The target is the NitT/TauT family transport system ATP-binding protein from [Pseudomonas] boreopolis.

Target sequence: MLQLLRLAELEGGDLRLTATGQRFVEAGTDARKHLLSQQLATYVPLAAHIRRVLDDRASHQAPLSRFSDELEDHMSEDNAAQTLRAVISWARYGEYFAYDEQAGLLTLDNPT

Starting binder: MSEKEITKRVLLTFAYVQYKMQSGKKNKKKGKKILKDLKKMLKKNGASPDVIDLYKTLKTFVSAN

Co-folded model of the target and the binder:
């Protein structure tokens, strides 16, 4: 997963941070969150897809089942749930989108 | 330890677990212990709320076993 976000790599059997990973380490808190949102938008198609769907809706909200149903066309229910939990956790950290657990809704916190 | 050194250790520790410790039951068990010890190190060093949040975020990517 850190390879997917381009923050770390295995080179010649050695683990090291990428240039982006070193920027992440050197950054302050707000810059880290922004950097992670950029990596999600660029390298994680599911995250970008969720963000686009939320942007396109008048409410800027969608139920979690909207996306779990799509994923279950190509993976098990357990894998779909795990994938969504991970992507939601990343998006929450990067402030890319949010999840309201009480309502069961993915939401876009950025004002229009 | 500085905030930057702690953050670097978090990223590299998670990368190590993901690349090297996810294959097989014995390695997954070792990976879980490594992450538990990392959490203890974060608490001992007074890691910031952001670094704690980063730890929790990265942990969601590790296999649940």
């Amino acid at each position: 997963m850190l390879q997917l976000l381009r923050l770390a790599e295995l080179e010649g059997g050695d683990l090291r941070l990428t240039a982006t990973g070193q920027r992440f380490v050197e950054a302050g808190t707000d810059a880290r969150k922004h950097l992670l949102s950029q990596q999600l938008a660029t390298y994680v198609p599911l995250a970008a897809h969720i963000r686009r769907v939320l942007d396109d809706r008048a409410s800027h909200q969608a139920p979690l089942s909207r996306f779990s149903d799509e994923l279950e066309d190509h993976m098990s229910e357990d894998n779909a749930a795990q994938t969504l939990r991970a992507v939601i956790s990343w998006a929450r950290y990067g402030e890319y989108f949010a999840y309201d657990e009480q309502a069961g809704l993915l939401t876009l916190d950025n004002p229009t | 330890m500085s905030e930057k050194e702690i953050t670097k250790r978090v990223l590299l520790t998670f990368a190590y677990v993901q690349y090297k410790m996810q294959s097989g039951k014995k390695n997954k068990k070792k990976g879980k212990k490594i992450l538990k010890d990392l959490k203890k190190m974060l608490k001992k060093n007074g890691a910031s709320p952001d670094v704690i949040d980063l730890y929790k975020t990265l942990k969601t990517f590790v296999s649940a076993n």

All structures and binding effects here come from computer predictions, not measurements.

## Positions 4 and 61

Q: What happens with K to D at position 4, in the binder's first helix, and F to Y at position 61, in its third?

A: The modelled interaction gets weaker, so the start remains the working design. K4 forms a salt bridge with target E26, which the negative D4 gives up, resting against target V25 instead. Y61 keeps target M1 and A86 but loses W90. Either replacement could be responsible.

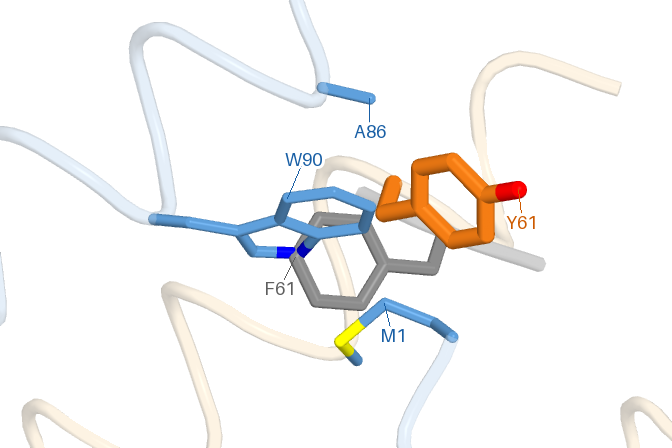
F to Y at position 61 near target M1, A86 and W90, with the old side chain gray, the new one orange and the target's residues blue. The close-ups each come from a single predicted structure, whose polar contacts are dashed; the text counts only contacts that most of the models share.

## Positions 18, 57 and 60

Q: How about Q to A at position 18, T to I at position 57 and T to S at position 60?

A: This mutant is computed to be unfavorable and is dropped. Alanine cannot make Q18's hydrogen bond to the backbone of target L2, and the smaller S60 only grazes target S89, where T60 packs. I57 keeps threonine's partners, target W90 and Y93.

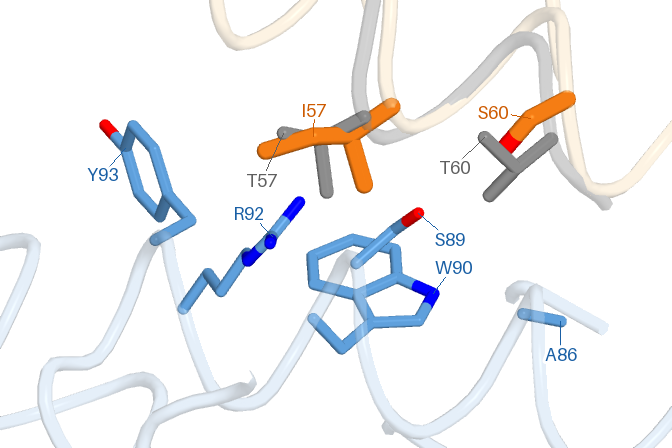
T to I at position 57 and T to S at position 60, near target S89, W90 and Y93.

## Positions 3, 12 and 64

Q: What comes of E to I at position 3, L to F at position 12 and A to L at position 64?

A: The modelled interaction weakens, and none is kept. Losing E3's salt bridge to target R32 is a plausible cause, especially as binder T7 also lets go of that arginine. F12 lies against target R16 and L17, as leucine does, while L64 finds no stable partner.

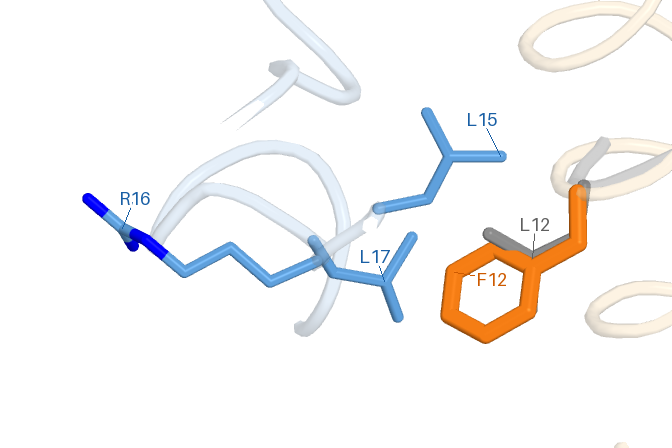
L to F at position 12, beside target L15, R16 and L17.

## Positions 12 and 54

Q: What about L to P at position 12 and L to K at position 54?

A: The pair is computed to be strongly unfavorable and is discarded. No reliable binding pose emerges. Proline probably disrupts the first helix where L12 meets target R16 and L17, and lysine puts a charge where L54 nestles against target F24 and Y93.

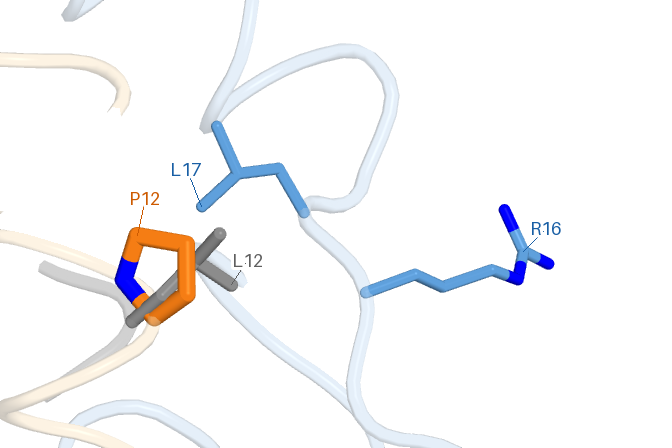
L to P at position 12 near target R16 and L17, with the mutant laid onto the earlier design's pose.

## Positions 58 and 64

Q: How does the binder take L to F at position 58, in the third helix, with A to L at position 64, in the tail?

A: The modelled interaction gets stronger, and this becomes the working design. L58 only brushes target L2, whereas the larger ring reaches target L4 and F24, apparently filling hydrophobic space. L64 also settles against target Q82, which alanine hardly reaches, so both may contribute.

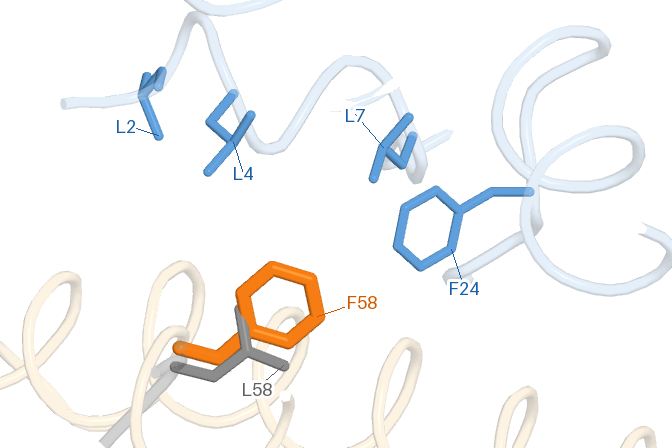
L to F at position 58, among target L2, L4, L7 and F24.

## Position 58

Q: What does F to Q at position 58 do?

A: It is computed to be unfavorable, so F58 stays. Polar glutamine makes no lasting contact, abandoning target L4 and F24. This lone replacement suggests that the ring's packing matters.

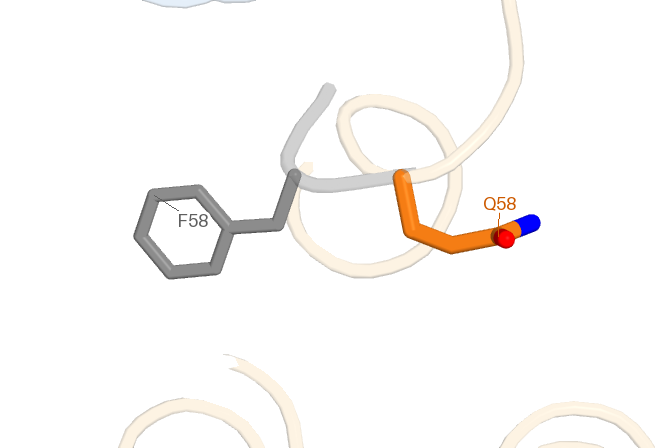
F to Q at position 58, with the old binder laid onto the new pose and no target residue close enough to draw.

## Position 61

Q: And F to M at position 61?

A: Methionine is computed to be favorable and joins the working design. F61 touches target M1, L4 and W90; M61 keeps the latter two and trades M1 for L2 and L5. A flexible hydrophobic chain may fit the target's leucine-rich N-terminal loop better than a rigid ring.

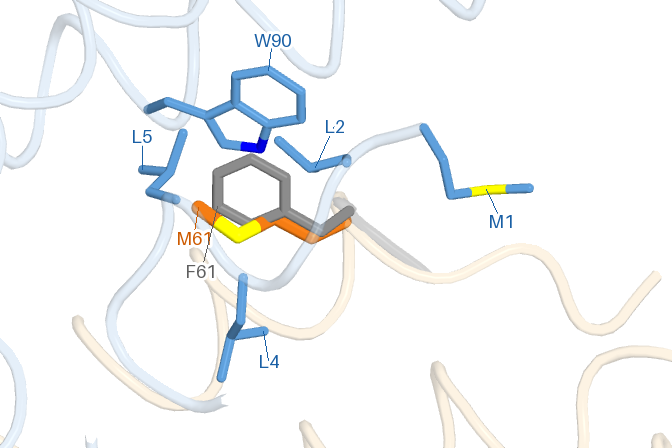
F to M at position 61, among target M1, L2, L4, L5 and W90.

## Positions 11 and 50

Q: What follows from L to F at position 11 and D to F at position 50?

A: The modelled interaction gets much weaker, and both are rejected. The prediction cannot place this mutant with confidence. L11 fits against target L7, L17 and G21, where a ring may be too bulky. Phenylalanine also cannot reproduce D50's salt bridge to target R32 or its hydrogen bond to target Y93.

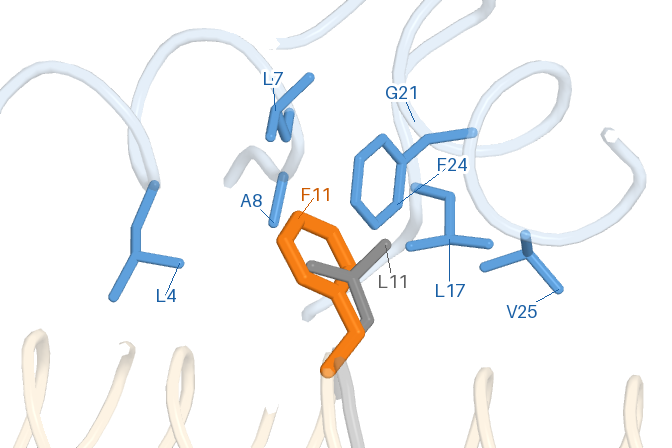
L to F at position 11, near target L7, L17, G21 and F24.

## Positions 7, 19 and 57

Q: What is the effect of T to L at position 7, Y to F at position 19 and T to I at position 57?

A: Together they strengthen the modelled interaction, and all enter the working design. Binder L7 still packs against target V25 and R32, though it loses threonine's hydrogen bond to R32 and contact with target F24. F19 retains target Q3, E9, L10 and L15, and I57 retains W90 and Y93. Each replacement removes a hydroxyl, which may make burial easier, but the contacts alone do not explain the gain.

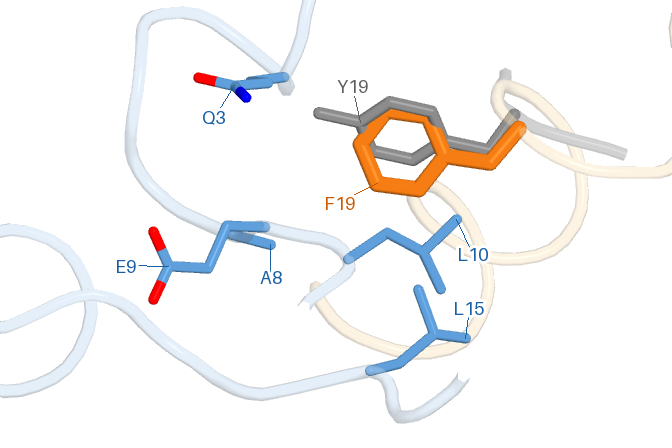
Y to F at position 19, beside target Q3, E9, L10 and L15.

## Position 8

Q: How does K to E at position 8, in the first helix, fare?

A: The modelled interaction is about the same, and K8 stays. Glutamate keeps target V25 but loses L17. Lysine offers packing here without a salt bridge, which may be why reversing the charge matters little.

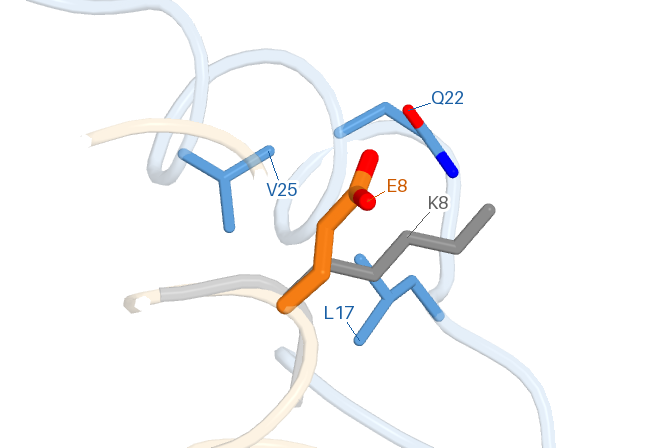
K to E at position 8, near target L17, Q22 and V25.

## Position 60

Q: What about T to S at position 60 on its own?

A: It is computed to be neutral and is not adopted. Both side chains carry a hydroxyl, and both residues hydrogen-bond to target W90, so threonine's methyl seems dispensable in this design.

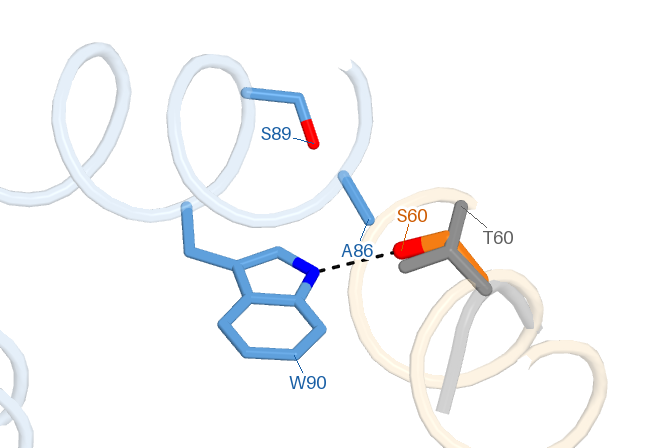
T to S at position 60, near target A86, S89 and W90.

## Positions 8 and 60

Q: What if K to E at position 8 is combined with T to S at position 60?

A: Little changes in the modelled interaction, and the working design stands. Each behaves as it does alone: E8 loses target L17, and S60 preserves the bond to target W90.

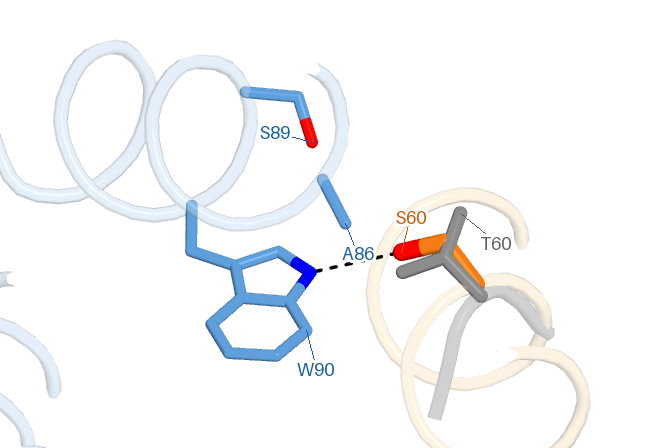
T to S at position 60 in the double mutant, beside target A86, S89 and W90.

## Position 58 again

Q: What happens with F to T at position 58?

A: The modelled interaction becomes far weaker, so F58 is retained. Its ring now spans target L4, L7 and F24, and short, polar threonine holds none of them. Binder F14 and Q18 also lose target L4, suggesting that position 58 helps organize that loop.

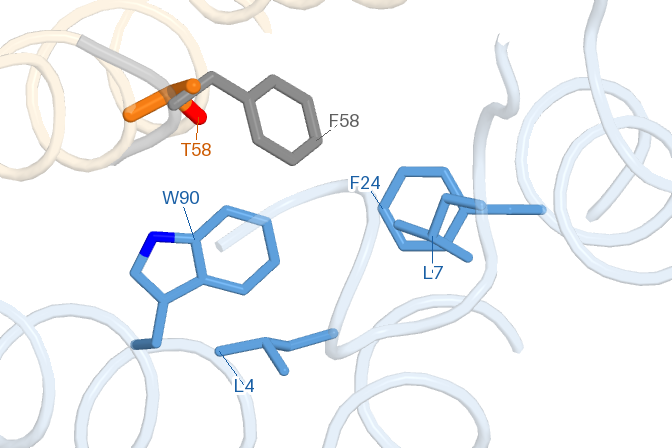
F to T at position 58, near target L4, L7, F24 and W90.

## Positions 8 and 63

Q: How about K to E at position 8 with S to E at position 63, in the tail?

A: The computed effect is negligible, and neither is kept. E8 again holds only target V25. S63 has no regular partner and E63 merely skims target Q82, so this position looks peripheral.

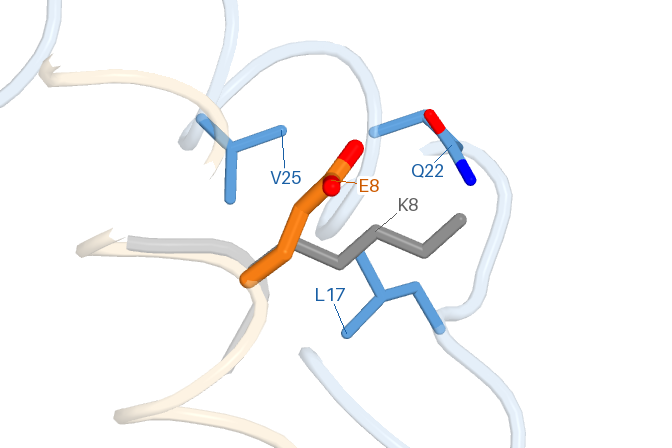
K to E at position 8, beside target L17, Q22 and V25.

## Positions 18 and 60

Q: What comes of Q to A at position 18 with T to S at position 60?

A: The modelled interaction holds roughly steady, and the working design is unchanged. A18 loses glutamine's hydrogen bonding to the backbone of target M1 and L4, while S60 still bonds to target W90. This pair was part of an unfavorable mutant earlier; the packing added since may cushion the loss.

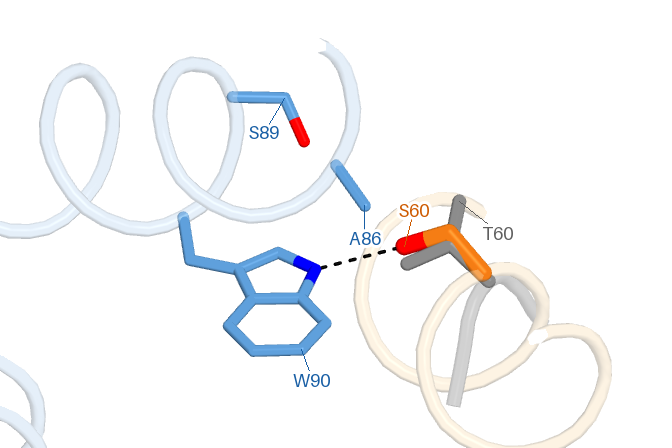
T to S at position 60, next to target A86, S89 and W90.

## Positions 3 and 58

Q: What do E to T at position 3 and F to Y at position 58 do?

A: They are computed to be highly unfavorable and are set aside. T3 gives up the salt bridge to target R32. Y58 keeps target L4 but loses L7 and F24, perhaps because its hydroxyl suits that oily pocket poorly. The two effects cannot be separated.

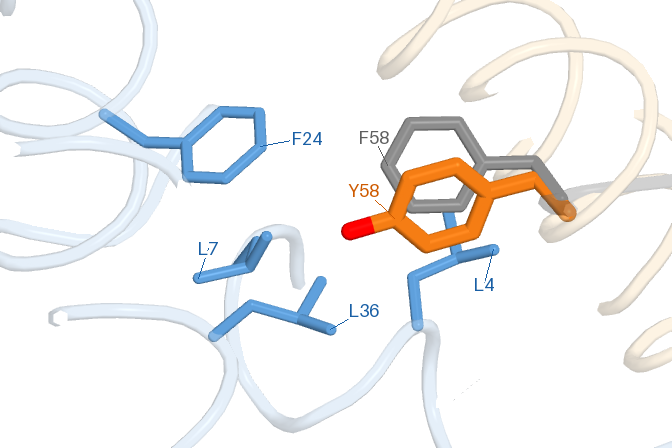
F to Y at position 58, near target L4, L7, F24 and L36.

## Position 19

Q: And F to T at position 19?

A: The modelled interaction is essentially unchanged, and F19 stays. Threonine loses target E9 and L10 and only just reaches Q3 and L15. The contacts do not explain why that costs so little.

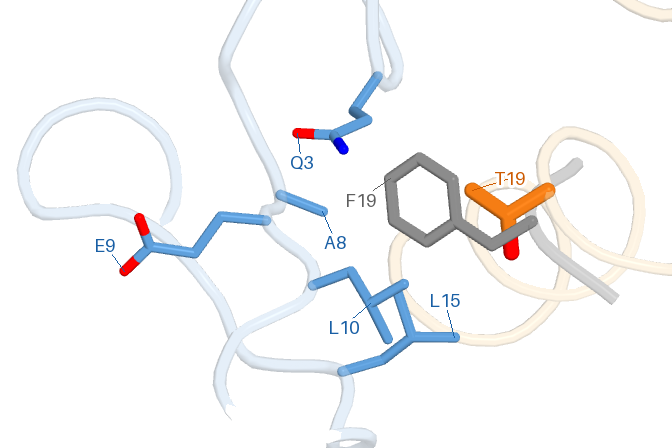
F to T at position 19, near target Q3, E9, L10 and L15.

## What the target wants

The best design carries L7, F19, I57, F58, M61 and L64, and its confidently modelled interaction is far stronger than the starting one.

Final binder: MSEKEILKRVLLTFAYVQFKMQSGKKNKKKGKKILKDLKKMLKKNGASPDVIDLYKIFKTMVSLN

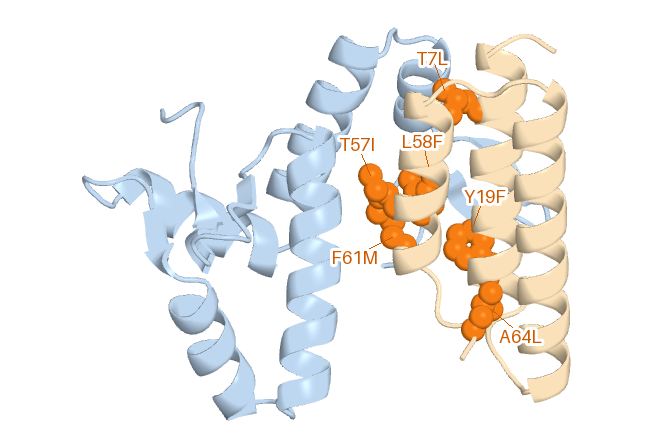
The whole final complex, with the target pale blue, the binder pale orange and side chains that differ from the start as orange spheres.

The predictions favor a hydrophobic core, with the clearest evidence for phenylalanine at binder position 58, against target L4, L7 and F24, and methionine at 61, between the target's N-terminal loop and W90. Binder L7, F19 and I57 are favorable as a group. Leucines at binder positions 11, 12 and 54 look worth preserving, as do the salt bridges from binder E3 and D50 to target R32 and from binder K4 to target E26, though none is tested alone.

Binder positions 8, 18, 19, 60 and 63 tolerate the replacements tried late in the series. The predictions argue against polar side chains at 58 and, less directly, against proline in the first helix, a charge at 54, extra bulk at 11 and removing the acids that face target R32.